Mutating an antibody Fv against an EthD family reductase

This site on an EthD family reductase from Actinomycetota posed a problem of mixed chemistry: its helices and loops set acidic and basic side chains beside hydrophobic ones, and a binder had to accommodate them all. Every structure and ranking here came from prediction, and no affinity was measured.

Target: MIKIVALLKRRPDVTLEQFCSYYEHHHAALFARSIPPDVAAAVKHYVQNHAVRLGRSTSDPPYDCVTEIGFDDLAGMQRWTNWYLGEDGKVLRDDEETFMDTGARVVIVTDERNIGVNR

Starting Fv: VH: EVQLVESGGGLVQPGGSLRLSCAASGFTFSKYYMNWVRQAPGKGLEWVSWINHNGSKKYYADSVKGRFTISRDNAKNSLSLQMNSLRDEDTAVYYCARFRRGPFENGEGVWGQGTTVTVSS VL: DIQMTQSPSSVSASVGDRVTITCRASQGIDDRLAWYQQKPGKAPKFLIYAASNLESGVPSRFSGSGSGTDFTLTISSLQPEDFATYYCLQLMSGSHTFGGGTKVEIK

Backbone model:
């Protein structure tokens, strides 16, 4: 599976609680209603991995969320990328500026290798 | 108390330059996006420019692009607007502003009192 | 740039009247719209954020509605202190754009 892996940081004027709630509920809802059916069909996996805060530590984790968007192949990923970076994806990119420090975001395209654990 | 105080306005000839400053107090300046807005005499409001929290992103209205430069000094809690190649149509009251950019309750909108720029021969 | 068409440009109204002001965006802006009030010689005052949320200290007679391209500011019962010029502002991630303004005058 080809996966886009995005490492996200919140804006400094947004609390962690606001970021997590907005991303999971508001931004995800916007994603769902904005994505065209043909692009949606290419997305086989969409997961938000919100960073876990261990205890009451004062150190922030390096990122607030790791998002995975998975596709069967590079053609599916390119269909998503063409939409997301095009004019019709601007509504999502603009919404990201509401809660996300987009200048700190790291994006990696990966080829997922599923290593089985038996027994 | 959250405050924004503009300074540096004045009379300048066409083709001249001015640097506007905005002093911020009462909030953690380095967390917030900042804006310049202007209003020509008897006219409506015109957005001029914004800068993000650390200065890595800047955006300008087409009417000022290439002539104006927005900047910030987070150590001094100051916002600046360098205005070059000034024209008669740049005559306005210039406001420093912090906009509320989303549904979050933190970071209420704040305007300064304005500083007047007059460009005339 | 996203164009903001604000109407009417002016309205004459009496105390107690319901006043409705509209803004239309040239493309979808979701809820990224604010409303401002400005009196002569003063800086603008913030009224509404995210299309429908009242800023702290704004009277409940003000309300905002809309999403996408069509937005409305309503003053349910006009008061003497509400005679002012009102502006909408779109706040997408690129350029920002004010509407042309609506002057509300006493009659």
């Amino acid at each position: 599976m080809i996966k886009i892996v995005a490492l996200l940081k919140r804006r400094p004027d947004v609390t962690l609680e606001q970021f997590c709630s907005y991303y999971e509920h508001h931004h995800a809802a916007l994603f769902a209603r904005s994505i065209p059916p043909d692009v949606a069909a290419a997305v086989k996996h969409y997961v938000q991995n919100h960073a876990v805060r261990l205890g009451r530590s004062t150190s922030d984790p390096p990122y607030d969320c790791v998002t995975e968007i998975g596709f069967d192949d590079l053609a599916g990923m390119q269909r998503w990328t063409n939409w997301y970076l095009g004019e019709d994806g601007k509504v999502l990119r603009d919404d990201e500026e509401t809660f996300m420090d987009t200048g700190a975001r790291v994006v990696i395209v990966t080829d997922e290798r599923n290593i089985g654990v038996n027994r | 108390e959250v405050q924004l105080v503009e300074s540096g306005g004045g009379l300048v000839q066409p083709g001249g330059s001015l640097r506007l400053s905005c002093a911020a107090s009462g909030f953690t300046f380095s967390k917030y996006y900042m804006n310049w807005v202007r209003q020509a005499p008897g006219k409506g409001l015109e957005w001029v420019s914004w800068i993000n929290h650390n200065g890595s992103k800047k955006y300008y209205a087409d009417s000022v692009k290439g002539r104006f430069t927005i900047s910030r000094d987070n150590a001094k809690n100051s916002l600046s607007l360098q205005m070059n190649s000034l024209r008669d149509e740049d005559t306005a009251v210039y406001y420093c502003a912090r906009f509320r950019r989303g549904p979050f309750e933190n970071g209420e909108g704040v305007w300064g009192q304005g500083t007047t720029v007059t460009v005339s021969s | 740039d996203i164009q903001m068409t604000q109407s009417p440009s002016s309205v004459s109204a009496s105390v107690g009247d319901r006043v409705t002001i509209t803004c239309r965006a040239s493309q979808g802006i979701d809820d990224r719209l604010a409303w401002y009030q400005q009196k002569p010689g003063k800086a603008p005052k913030f009224l509404i954020y995210a299309a429908s949320n009242l800023e702290s200290g704004v009277p409940s007679r003000f309300s905002g509605s809309g999403s996408g391209t069509d937005f409305t500011l309503t003053i349910s019962s006009l008061q003497p202190e509400d005679f002012a010029t009102y502006y909408c502002l779109q706040l997408m991630s690129g350029s920002h754009t004010f509407g042309g303004g609506t002057k509300v005058e006493i009659k």

Binder residues carry HC (heavy chain) or LC (light chain), and unprefixed residues belong to the target. Numbering is sequential along each chain. Each mutant was made from and compared with the reference, the best design up to that point.

HC R101P replaced a CDR-H3 arginine that lay near R11. The predicted effect was positive, and the mutant became the reference. The proline rested against D13, and removing repulsion between the arginines probably helped.

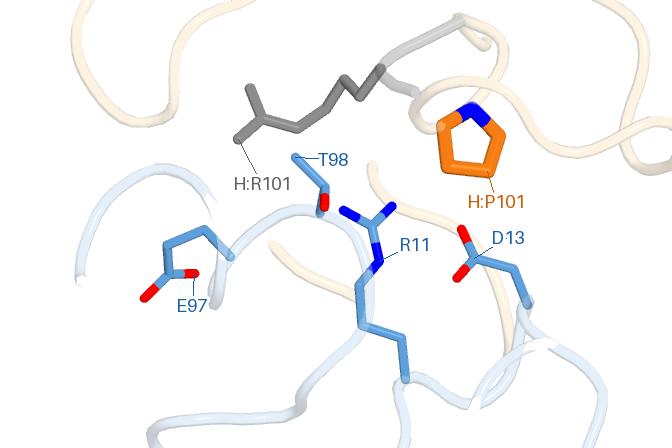
HC R101P near R11 and D13, with the old side chain gray, the new one orange and target residues blue. Here and below, any dashes link polar atoms that lie close in one sampled model; the description keeps to bonds found in a majority of the models.

HC Y33I and HC H53N changed a CDR-H1 tyrosine lying against R11 and a CDR-H2 histidine that contacted P12 and hydrogen-bonded to D101. The pair ranked far worse. The Fv could not be placed reliably on the target, so no new contacts could be assigned. Either ring may have been an anchor.

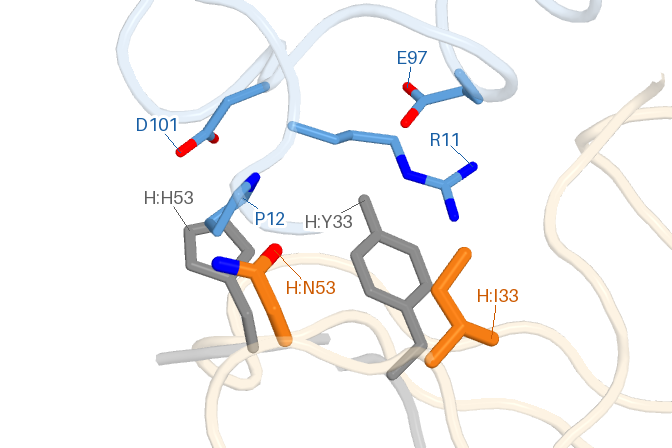
HC Y33I and HC H53N with R11, P12, E97 and D101.

HC G107Q in CDR-H3 and LC G94A in CDR-L3 replaced glycines that had no consistent target contact. This mutant ranked better, and both mutations were kept. The glutamine packed against D13 and hydrogen-bonded to its backbone, taking over from HC N106. The alanine grazed the target's D94, and LC R32 gained a hydrogen bond to H26. Added contact or stiffer loops could explain the gain, though neither mutation was tested alone.

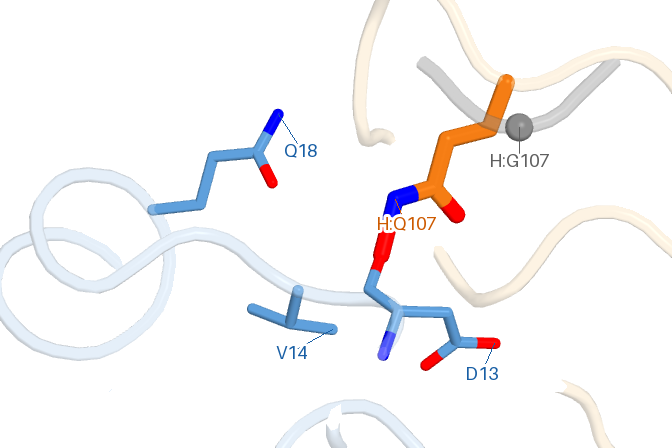
HC G107Q with D13, V14 and Q18.

HC H53K altered the histidine at P12 and D101, while HC F104L altered a CDR-H3 ring nestled among V14, Q18, Y22, T98 and F99. Their predicted effect was strongly negative, and no trustworthy binding pose emerged. Leucine may have underfilled that largely hydrophobic patch, or flexible lysine may have failed to reproduce the histidine's fit.

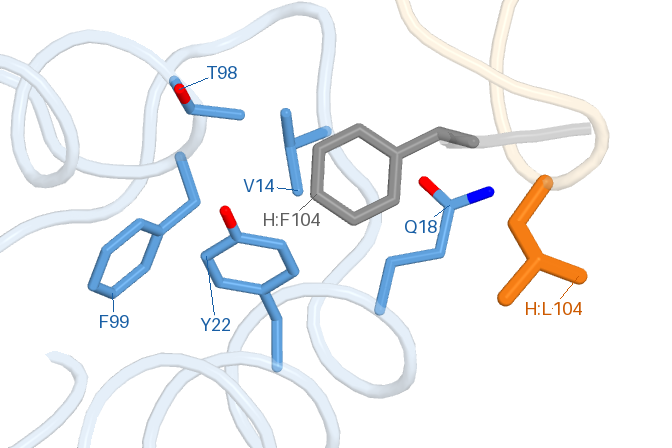
HC F104L laid onto the reference pose, with V14, Q18, Y22, T98 and F99.

LC R32L removed a CDR-L1 arginine that hydrogen-bonded to Y22 and H26 and formed a salt bridge with D95. It came with LC S95L, at a CDR-L3 position without lasting contact. The mutant ranked worse. LC L32 only brushed Y22, D95 and T98, and LC L95 grazed K90. Some packing appeared elsewhere, but HC Y33 lost a hydrogen bond to E97 and HC F104 lost contact with T98. These losses may have mattered, but could not be assigned to either mutation.

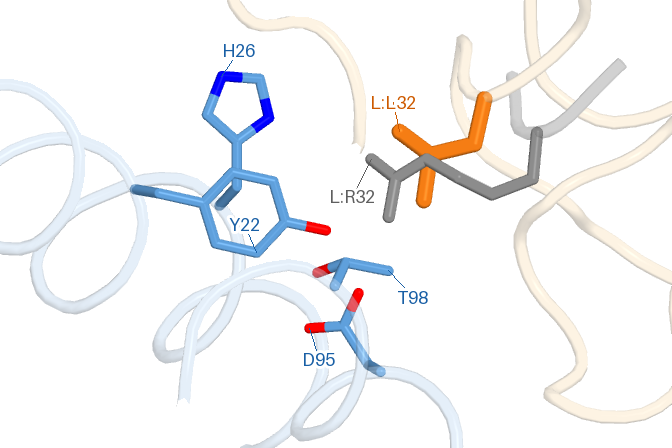
LC R32L with Y22, H26, D95 and T98.

LC R32F changed the same arginine, together with HC P103G, at a proline resting on Y22, and HC S56N, at a serine skimming G103. The combination ranked far worse. The phenylalanine packed against Y22 and H26 without the salt bridge, the glycine made no stable contact, and the asparagine stayed marginal. HC F104 lost T98 and HC Q107 lost its backbone bond to D13, perhaps because glycine loosened CDR-H3.

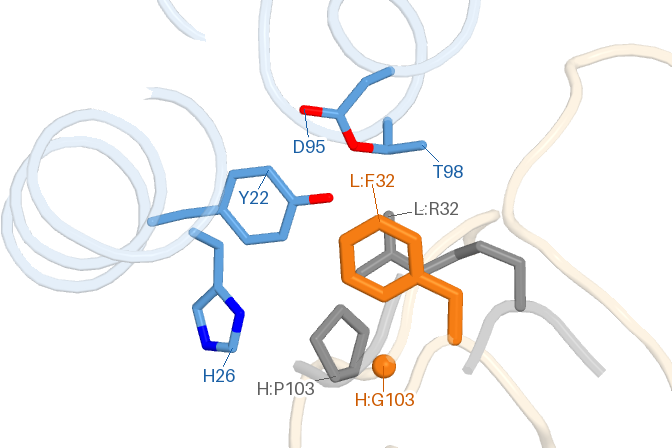
LC R32F and HC P103G with Y22, H26, D95 and T98.

HC K31S, HC F104M and LC A94D replaced a lysine against P12, the ring in the hydrophobic patch and the alanine beside the target's D94. The predicted effect was large and negative. The serine contacted P12 and D13, while the methionine kept V14, Y22 and F99 but lost Q18 and T98. The new aspartate paired with K90 but also approached the target's D94, and LC hydrogen bonds to H26 disappeared. Poorer filling and charge repulsion were both plausible causes.

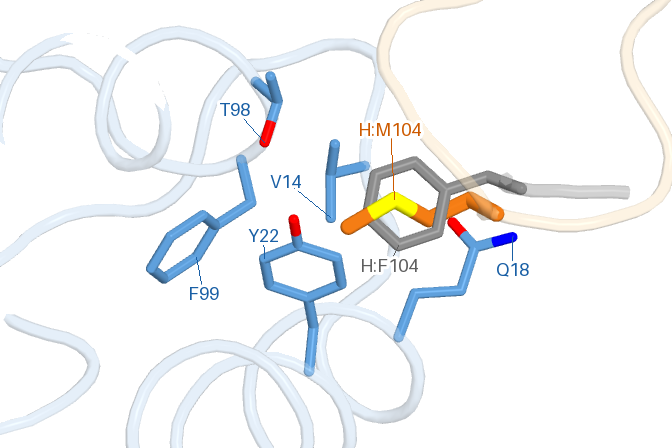
HC F104M with V14, Q18, Y22, T98 and F99.

HC P101Y, HC E105K and HC E108K all lay in CDR-H3, where the proline now leaned on R11, HC E105 grazed Q18 and HC E108 had no regular partner. The ranking was essentially unchanged, and the reference stayed. The tyrosine also leaned on R11, and the lysines were as peripheral as the glutamates. The similar contacts fitted the result, although opposing effects could have cancelled.

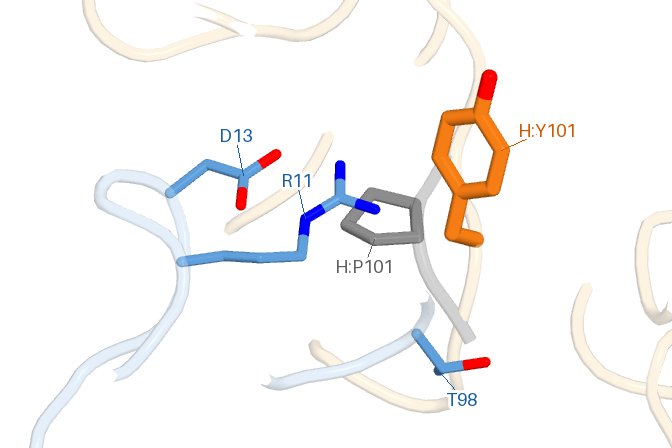
HC P101Y with R11, D13 and T98.

HC Y32F, LC R32L and LC M92F replaced a tyrosine against D13, the arginine engaging Y22, H26 and D95, and a CDR-L3 methionine against V91. This mutant ranked better and became the reference. HC F32 kept D13, LC L32 again made only glancing contacts, and LC F92 covered L30 as well as V91. HC W50 met E97, while LC S93 hydrogen-bonded to the target's D94 and LC A94 packed against it. An aromatic ring on the aliphatic L30 and V91 surface was a plausible source of the gain, though it was not isolated. The arginine was dispensable in this combination.

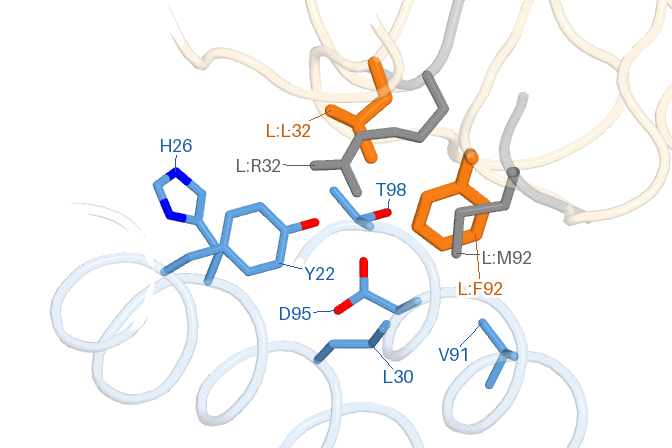
LC R32L and LC M92F with Y22, H26, L30, V91, D95 and T98.

HC R100P changed a CDR-H3 arginine with no persistent target contact. Its predicted effect was negative. The proline had no partner either. HC Y59 and HC P101 gained packing, but the hydrogen bonds from HC Y33 to E97 and HC N106 to Q18 were lost, suggesting that a constrained backbone had shifted the fit.

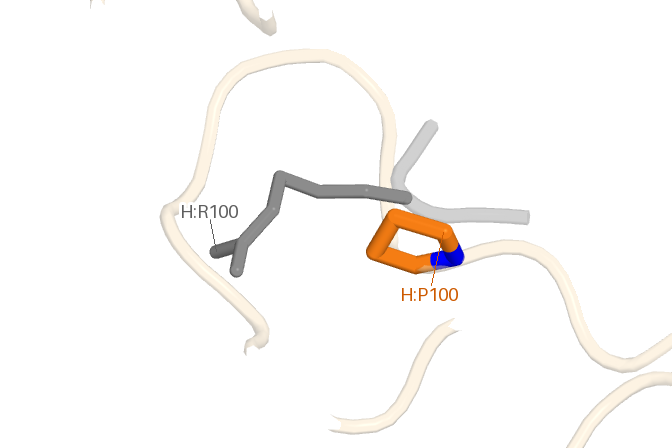
HC R100P, with no target residue near enough to draw.

HC R100P was then combined with HC E105K and LC H96R. Of the old residues, only HC E105 reached the target, lightly, at Q18. The mutant ranked far worse. The replacements showed the same contact pattern, which left the drop unexplained.

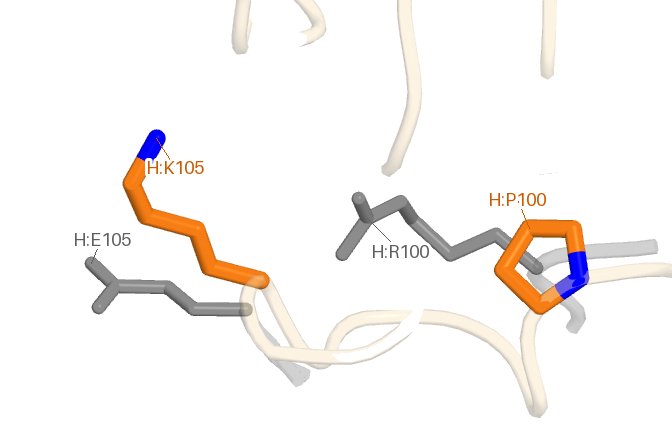
HC R100P and HC E105K, with no target residue in range.

LC A94M enlarged the alanine that sat against the target's D94 and hydrogen-bonded to it through its own backbone. A strongly negative predicted effect followed. The methionine lay against E97 instead, and LC S93 lost its bond to D94. The longer side chain probably prevented the close approach of CDR-L3.

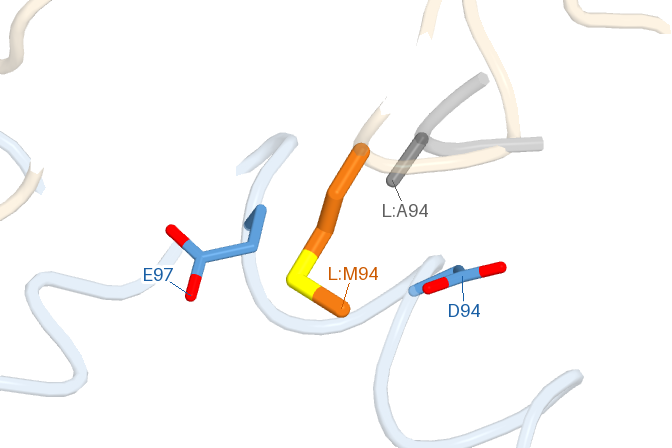
LC A94M with the target's D94 and E97.

LC S93I and LC A94V changed the residues hydrogen-bonded to the target's D94, and HC S56N changed the serine near G103. Together they ranked far worse. Isoleucine and valine both contacted D94 without those bonds, valine also reached E97, and the asparagine still skimmed G103. HC Y33 lost its bond to E97. Covering carboxylates with nonpolar groups while removing their polar partners was probably costly.

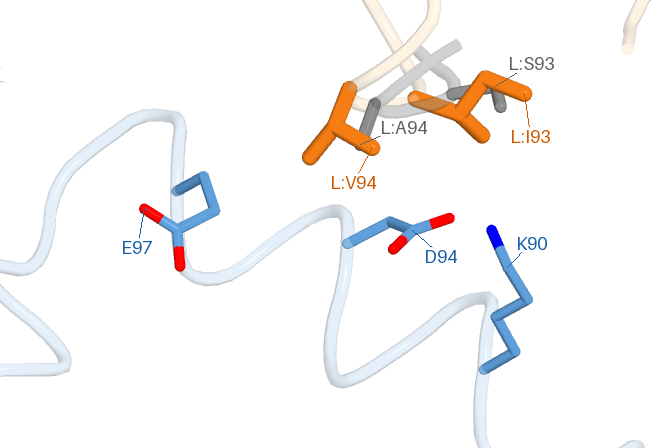
LC S93I and LC A94V with the target's K90, D94 and E97.

HC R100P, HC G109S and LC H96R replaced residues that all lacked sustained target contact. The predicted effect was sharply negative. The HC positions remained unengaged, LC R96 came near R11, and HC Y33 again lost its bond to E97. Repulsion between the arginines may have added to the proline's cost.

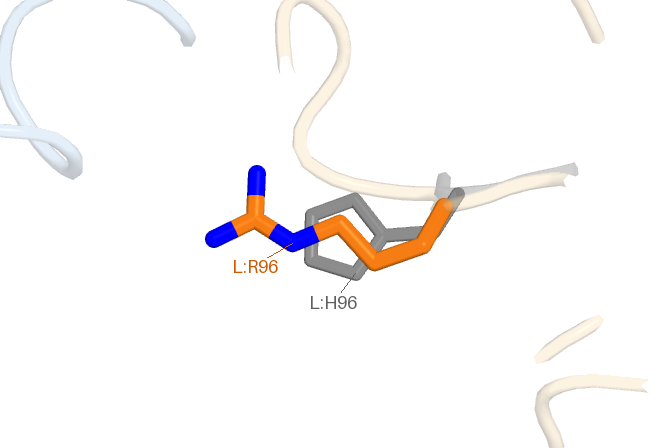
LC H96R, shown without target residues.

HC E108K, this time alone, reversed the charge of a glutamate with no regular target partner. It ranked far worse. The lysine found no partner either, and LC S93 lost its bond to D94. Direct contacts did not explain so large a drop. Since the earlier combination containing this mutation had been neutral, its effect seemed to depend on context.

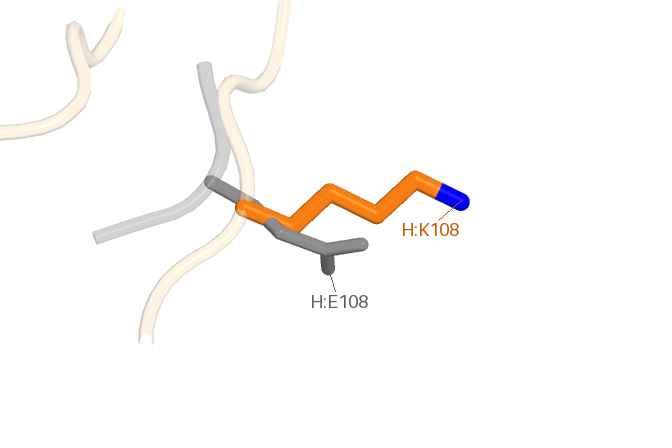
HC E108K, with no target residue close enough to show.

HC P103Q exchanged the proline resting on Y22 for a flexible polar residue. The predicted effect was strongly negative. Glutamine did not hold that contact, suggesting that the proline mattered for packing against the aromatic ring, for shaping the loop beside HC F104, or both.

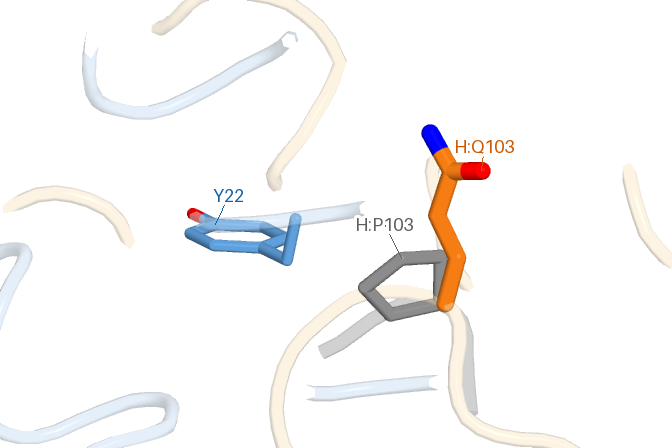
HC P103Q with Y22.

LC F92I replaced the ring spanning L30 and V91. This mutant ranked far worse. Isoleucine contacted the target's D94 instead, LC A94 lost its packing there, and HC Y33 lost its bond to E97. Hydrophobicity alone seemed insufficient, as the shorter, branched side chain apparently lacked the reach of methionine or phenylalanine.

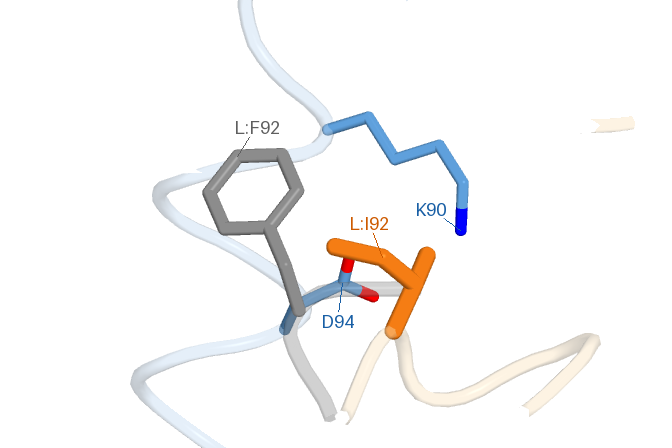
LC F92I with the target's K90 and D94, the old binder laid onto the new pose.

The best design overall carried HC Y32F, HC R101P, HC G107Q, LC R32L, LC M92F and LC G94A. It ranked far better than the starting Fv, and its interface was predicted with confidence.

Final Fv: VH: EVQLVESGGGLVQPGGSLRLSCAASGFTFSKFYMNWVRQAPGKGLEWVSWINHNGSKKYYADSVKGRFTISRDNAKNSLSLQMNSLRDEDTAVYYCARFRPGPFENQEGVWGQGTTVTVSS VL: DIQMTQSPSSVSASVGDRVTITCRASQGIDDLLAWYQQKPGKAPKFLIYAASNLESGVPSRFSGSGSGTDFTLTISSLQPEDFATYYCLQLFSASHTFGGGTKVEIK

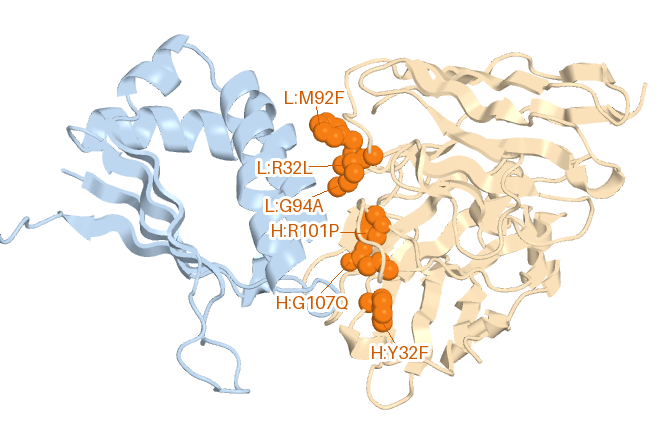
The final complex, with the target pale blue, the binder pale orange and side chains that differ from the start as orange spheres.

The predictions favored rings on the target's hydrophobic surfaces: HC P103 against Y22, HC F104 among V14, Y22 and F99, and LC F92 across L30 and V91. Around these they favored polar partners, with HC Q107 at D13, HC N106 at Q18, HC H53 at D101, and HC Y33 and HC K57 at E97, although none of these was tested alone. Beside the target's D94, the preference was for small residues, LC S93 and LC A94, that preserved hydrogen bonding.

The predictions argued against positive charge near R11, bulky or acidic side chains beside D94, proline at HC position 100, and giving up the packing rings. Even positions without target contact, such as HC E108, were not reliably free to change.